The starting design is a minibinder of three helices, modelled against an Apple domain-containing protein from Roseobacteraceae.

Target: MTQKPCYGTMFPETLGGGADNGTVTGKVFGYDTVPRGLAGPKRTPNVDTKEWEECLKCEAFDSCYKLSSAKFTLLTAIDGPIQT

Starting binder: MELELLKELFKLKKLSPKEVKKNLQNLASDFIDAFKKNGGSSESIKALEKAAASALAEIEEFLEEAEKEEEKS

Computed backbone of the complex, before any changes:
Amino acid sequence: MTQKPCYGTMFPETLGGGADNGTVTGKVFGYDTVPRGLAGPKRTPNVDTKEWEECLKCEAFDSCYKLSSAKFTLLTAIDGPIQT
Amino acid sequence: MELELLKELFKLKKLSPKEVKKNLQNLASDFIDAFKKNGGSSESIKALEKAAASALAEIEEFLEEAEKEEEKS
């Protein structure tokens, strides 16, 4: 089975470097960042349901999700937790 | 990045299993809620719940292995 180029990319690969505004997204899952004044930026989860349904059809779905989520967990441990 | 490499990186960074578990649980909850708000099908939500539970169990397992190795050193 040849892995697709999107393998392991369901979650964002960056948190936007502390930006107050913007969107970070992987293939399926992401966050919208908006200013929240003195409380600091707010990150709102977003999903691409169309891309998720495509991933569900993939033979590598389980391993892709595991790798994608593990990579994002490591990213948040290094760069800091997501504030929602 | 290979899952085996991630296991070694988690060990190198000395990540707290408790904190990682909490982050994974919050991650799943956030995106399940996002699917519900965006009209996601029950099939999509159930698939995410199952995938998240499986990933959490696997990551907890290798974090516990890393913790044991640290205690022995």
């Amino acid at each position: 089975m040849t892995q697709k180029p999107c393998y392991g990319t369901m979650f964002p690969e960056t948190l936007g470097g502390g930006a107050d505004n913007g969107t970070v997204t992987g293939k399926v899952f992401g966050y919208d960042t908006v200013p929240r004044g003195l409380a600091g930026p707010k990150r709102t989860p977003n999903v691409d349901t169309k891309e998720w349904e495509e991933c569900l059809k993939c033979e590598a779905f389980d391993s892709c999700y595991k790798l994608s989520s593990a990579k994002f967990t490591l990213l948040t441990a290094i760069d800091g937790p997501i504030q929602t | 990045m290979e899952l085996e490499l991630l296991k070694e990186l988690f060990k190198l960074k000395k990540l707290s299993p408790k904190e990682v578990k909490k982050n994974l649980q919050n991650l799943a909850s956030d995106f399940i809620d996002a699917f519900k708000k965006n009209g996601g099908s029950s099939e999509s939500i159930k698939a995410l719940e199952k995938a998240a539970a499986s990933a959490l169990a696997e990551i907890e397992e290798f974090l516990e292995e890393a913790e044991k190795e640290e205690e022995k050193s």

On the binder's first helix, L6, L9 and F10 meet the target helix bearing L67, A70 and L74. On the second, F31 nestles against target F11 and the strands around F29 and V47. The third runs past target W52, L56 and Y65, and its E58 forms a salt bridge with target K66.

All structures and binding effects here come from computation, not experiment. Each mutant is compared with the template, the best design so far, and edits always name binder residues.

## Positions 15 and 52

Q: What does L15→F/A52→S do?

A: The mutant is a comparable predicted binder. In the binder's loop, F15 extends leucine's contact with target A77 to L74 and I78. Binder S52 hydrogen-bonds to target Y65, which alanine only grazes. Extra contacts do not guarantee a gain.

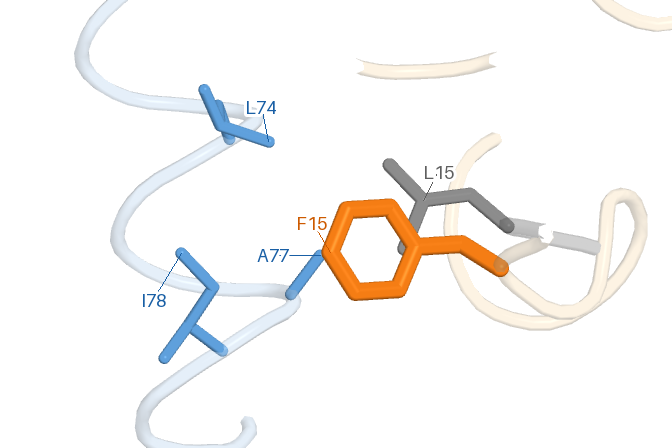
L15→F beside target L74, A77 and I78, with the old side chain gray, the new one orange and target residues blue. Throughout, dashed lines are the polar contacts of just the one model drawn; a bond that most other predictions lack is treated as absent in the text.

## Positions 15 and 31

Q: How about L15→F/F31→Y?

A: Predicted binding holds level. Binder F15 now touches target L74 and A77. The tyrosine's hydroxyl allows a hydrogen bond to the backbone of target G30, but contact with the target's own Y31 is lost.

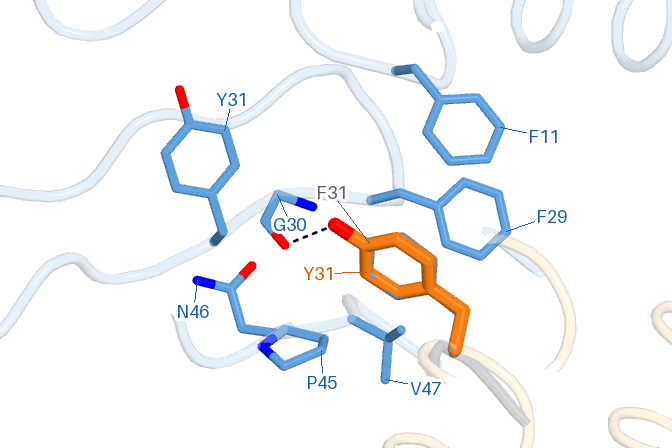
F31→Y among target F11, F29, G30, Y31 and V47.

## Positions 27 and 35

Q: What comes of L27→I/F35→I?

A: This is an equivalent predicted binder. Binder I27 keeps leucine's greasy contacts with target F11 and F72. Binder I35 retains target V47 but gives up F29, T49 and W52. New hydrogen bonds, from binder N38 to the target V47 backbone and binder S44 to target E53, may compensate.

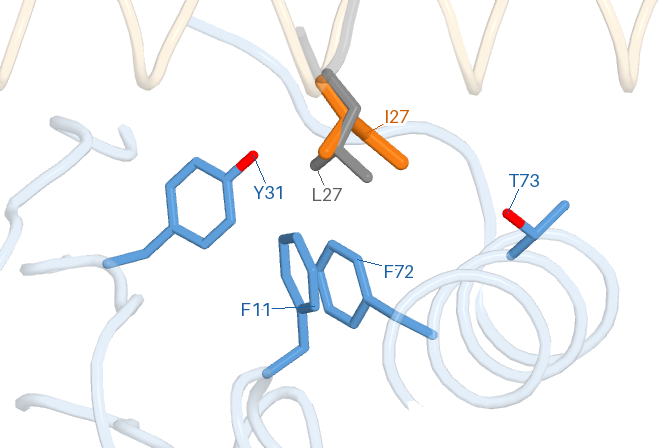
L27→I near target F11, Y31, F72 and T73.

## Positions 30 and 31

Q: And D30→L/F31→Y?

A: Predicted binding hardly moves. Binder L30 keeps aspartate's contact with target P45 and adds I82. The tyrosine again bonds to the target G30 backbone, while binder S54 loses its hydrogen bond to target K66.

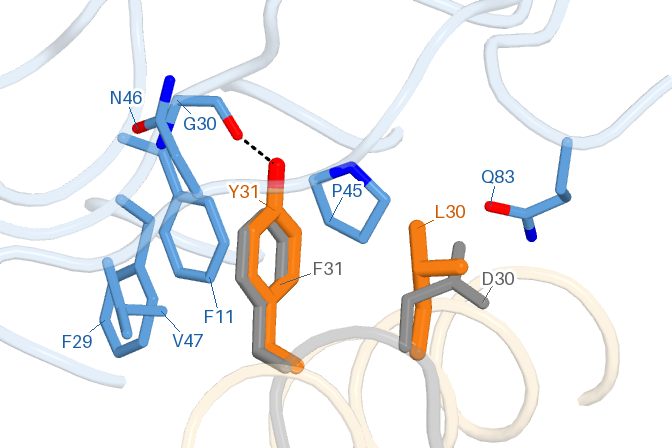
D30→L/F31→Y with target F11, F29, G30, P45 and V47.

## Positions 3 and 35

Q: How does L3→Y/F35→L fare?

A: It is neither a better nor a poorer predicted binder. Binder Y3 rests on target K66 and L67 and bonds to the K66 backbone, where leucine scarcely engages. Binder L35 keeps target V47, T49 and W52 but loses F29.

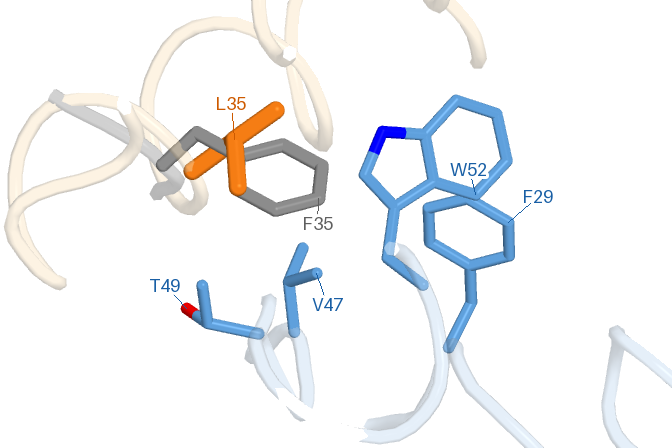
F35→L beside target F29, V47, T49 and W52.

## Positions 1 and 58

Q: Does M1→L/E58→D matter?

A: Hardly, for predicted binding. Neither residue at the binder's tip holds onto the target. The shorter D58 stops lying against target K66 but preserves the salt bridge, suggesting that either acid serves.

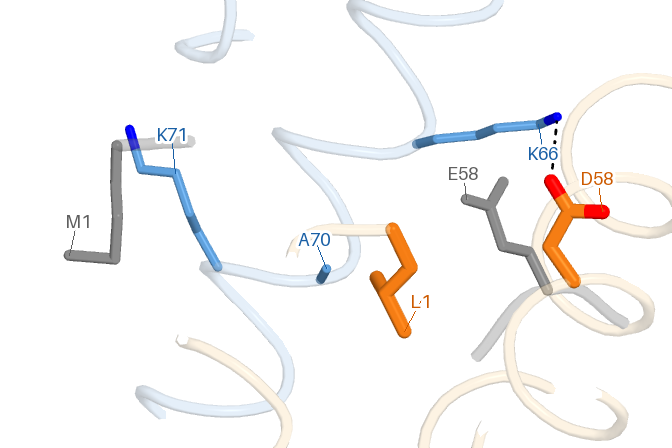
M1→L/E58→D, with target K66, A70 and K71.

## Positions 3 and 47

Q: What happens with L3→I/A47→S?

A: We get a similar predicted binder. Binder I3 touches target K66, whereas leucine skims L67 and A70. Binder S47, nearly as small as alanine, still sits against target L56.

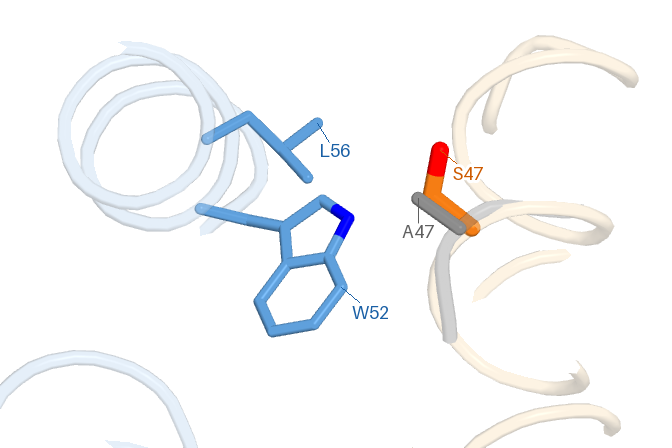
A47→S near target W52 and L56.

## Positions 52 and 55

Q: Where does A52→Y/A55→T leave us?

A: About level in predicted binding. Despite its bulk, binder Y52 only brushes target Y65, just as alanine does. The branched T55 keeps target K66 but loses Y65, while binder D30 gains a hydrogen bond to target Y31.

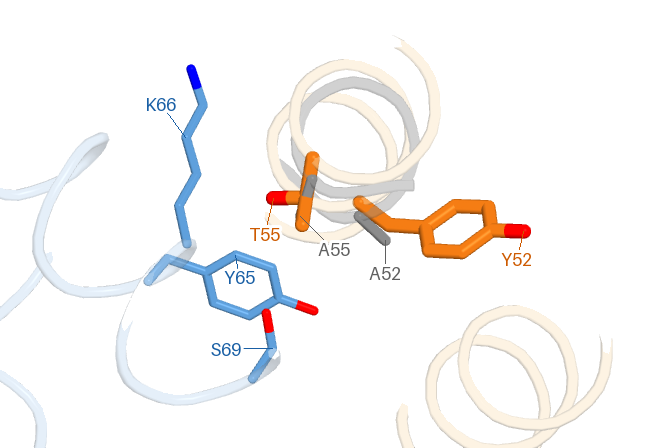
A52→Y/A55→T beside target Y65, K66 and S69.

## Position 31

Q: What does F31→Y do alone?

A: It gives an equivalent predicted binder. The ring keeps most of its neighbours, trading contact with target Y31 for the hydrogen bond to the target G30 backbone. Burying a hydroxyl means stripping away water, which may cancel the bond's benefit.

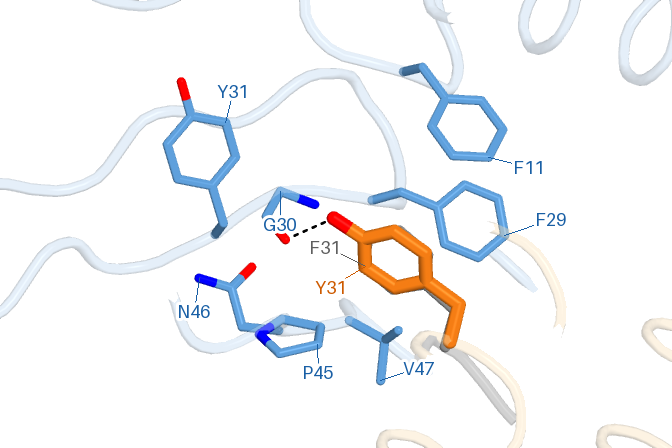
F31→Y surrounded by target F11, F29, G30, Y31, P45, N46 and V47.

## Positions 15 and 24

Q: What about L15→D/L24→H?

A: Predicted binding is essentially unchanged. Binder D15 all but lets go of target A77, a nonpolar partner with little to offer a charge. Binder H24 settles against target T73, which leucine only grazes. The effects might offset each other.

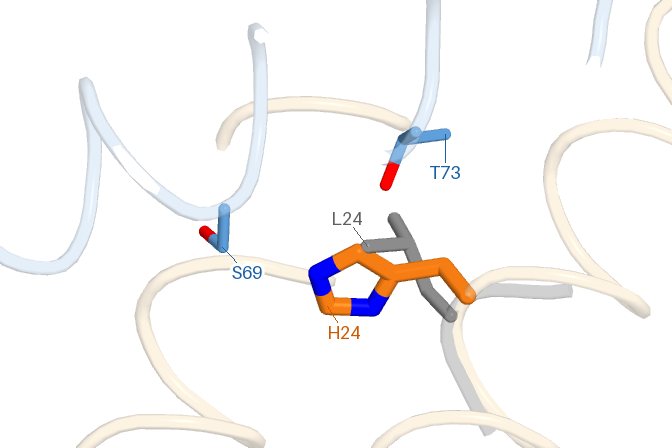
L24→H beside target S69 and T73.

## Positions 30 and 59

Q: How does D30→L/I59→Y compare?

A: As a predicted binder, it matches the template. Binder L30 touches target P45, as aspartate does. Binder Y59 keeps target A70 and adds K66, bonding to its backbone, but binder S54 loses its own bond to that lysine.

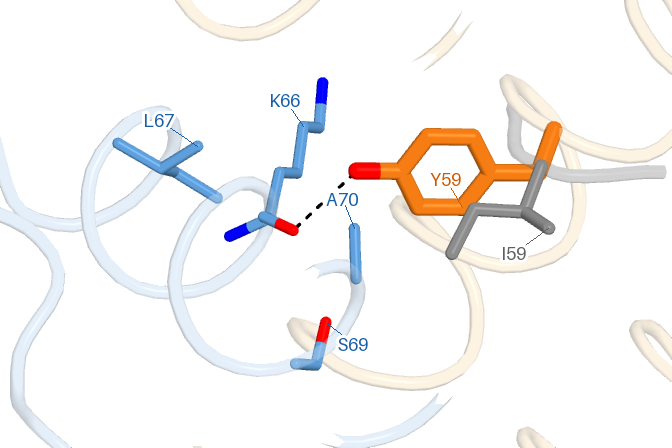
I59→Y near target K66, L67, S69 and A70.

## Positions 35 and 47

Q: What follows from F35→L/A47→S?

A: The result is a comparable predicted binder. Binder L35 again loses target F29, binder N38 bonds to the target V47 backbone, and binder S47 stays on target L56. An aromatic ring seems dispensable at position 35.

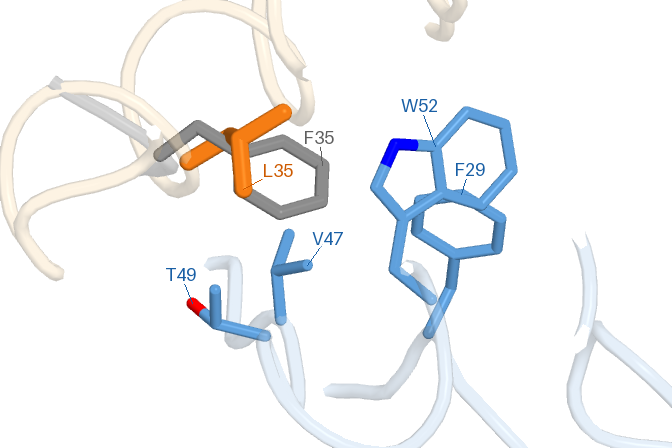
F35→L against target F29, V47, T49 and W52.

## Positions 10 and 35

Q: What is the effect of F10→Q/F35→I?

A: The mutant is a better predicted binder and becomes the template. Polar Q10 abandons phenylalanine's contact with target L74, and binder I35 keeps only target V47 and W52.

The first helix appears to resettle. Binder L6 leaves target A70 and K71, and binder L9 leaves target L74. Meanwhile, binder E2 hydrogen-bonds to target Y7, and binder E4 and L5 meet target L67 and K66, respectively. This rearrangement may explain the gain, but neither edit is tested alone.

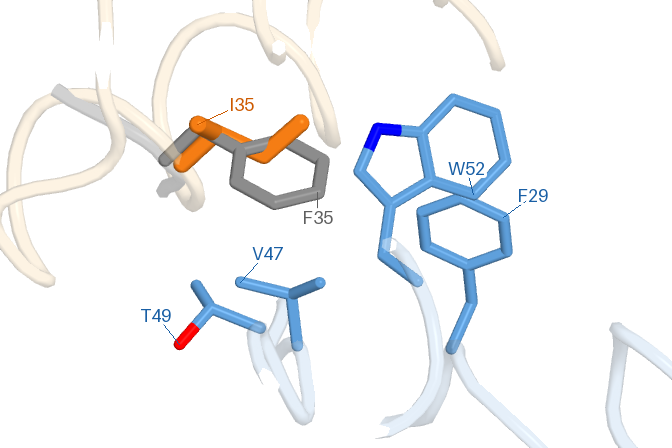
F35→I near target F29, V47, T49 and W52.

## Position 20

Q: What does V20→W bring?

A: It makes a poorer predicted binder, so the template stays. On the binder's second helix, valine scarcely reaches target T73, whereas tryptophan covers A70, T73 and L74. Binder L12 loses target A70, suggesting that the large ring crowds an occupied surface.

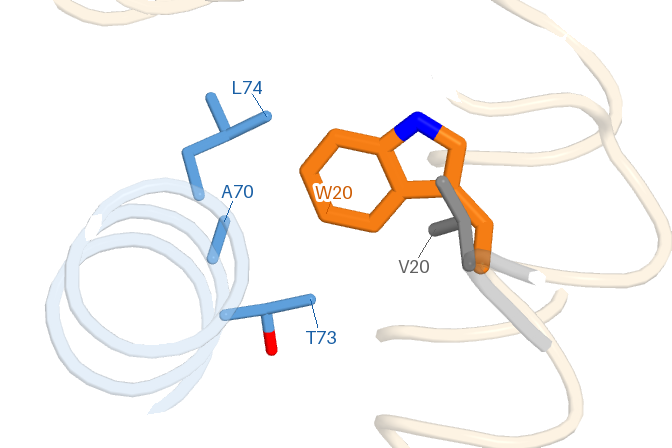
V20→W beside target A70, T73 and L74.

## Positions 4 and 47

Q: And E4→L/A47→V?

A: Predicted binding stays about the same. Binder L4 adds target Y7 to glutamate's L67 contact, and the new valine reaches target F61 as well as L56. However, binder S44 loses its backbone hydrogen bond with target W52, and binder L48 leaves target F29, perhaps cancelling those gains.

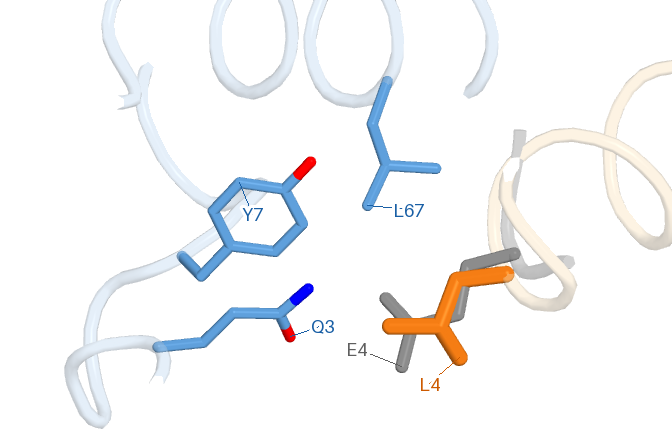
E4→L near target Q3, Y7 and L67.

## Position 15

Q: How does L15→F fare by itself?

A: It yields a better predicted binder and is carried forward. Leucine touches target A77, while the broader ring also reaches I78, plausibly covering more nonpolar surface. Binder L24 gains target T73, and binder I59 meets target A70 as binder L12 leaves it. The same edit brings no gain in its earlier pairings on the starting design, so context appears to matter.

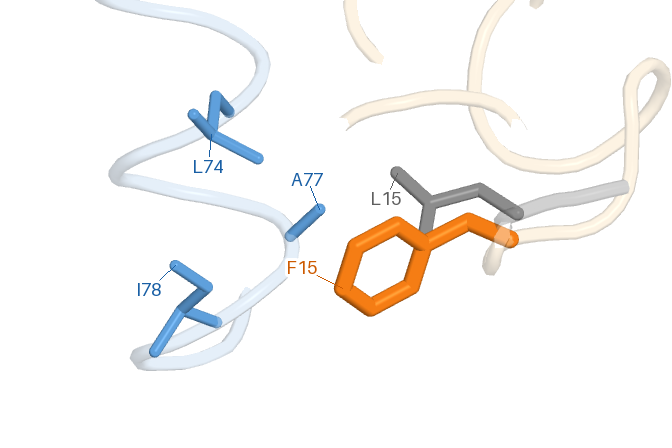
L15→F alongside target L74, A77 and I78.

## Positions 24 and 27

Q: What do we get from L24→H/L27→I?

A: A better predicted binder, which becomes the template. Binder H24 keeps leucine's contact with target T73 and hydrogen-bonds to S69, a polar match that leucine's side chain cannot make. Binder I27 retains target F11 and F72 while releasing S69.

Nearby, binder F31 gains target V47, binder A34 loses target N46 and V47, and binder I35 loses target W52. Both edits appear in earlier neutral pairs, and neither can take sole credit here.

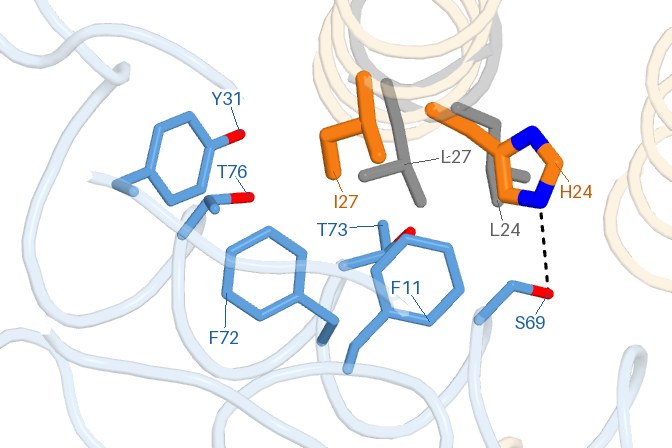
L24→H/L27→I among target F11, S69, F72 and T73.

## Positions 9 and 52

Q: What does L9→F/A52→S change?

A: Little, as this is an equivalent predicted binder and the template stays. Binder F9 leans on target A70, which leucine just skims. Binder S52, like alanine, remains at the fringe of target Y65.

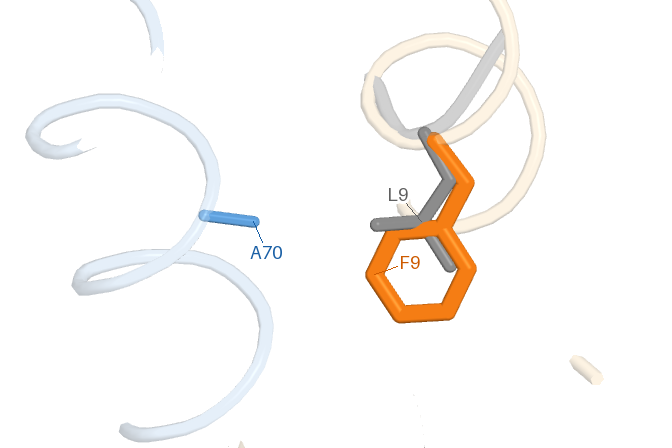
L9→F beside target A70.

## The resulting design

The best design carries F10→Q/L15→F/L24→H/L27→I/F35→I. It is a far better predicted binder than the start, and its interface is modelled with confidence.

Final binder: MELELLKELQKLKKFSPKEVKKNHQNIASDFIDAIKKNGGSSESIKALEKAAASALAEIEEFLEEAEKEEEKS

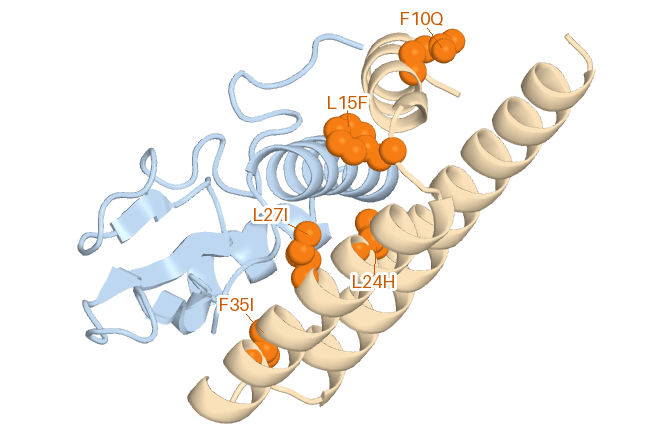
The final complex, with the target pale blue, the binder pale orange and side chains that differ from the start as orange spheres.

## What this target wants

The predictions favor a largely nonpolar interface. At its centre is an aromatic at binder position 31, phenylalanine or tyrosine, against target F11, F29 and V47. Medium aliphatic side chains suit position 27, facing target F11 and F72, and position 35, facing target V47. On the third helix, binder L48 meets target F29, W52 and Y65, with small residues at 47, 51 and 55 alongside. In the binder's loop, phenylalanine at 15 is favored over target A77 and I78, at least once Q10 and I35 are present.

Polar partners complete the modelled fit: histidine at 24 for target S69, an acid at 58 for target K66, and binder E2 and N23 for target Y7 and T76. Position 10 can be polar, with no steady contact.

The predictions argue against tryptophan at 20 and show no benefit in the pairs that add bulk at 3, 9, 52 or 59. They give little reason to chase a new contact that displaces an existing one.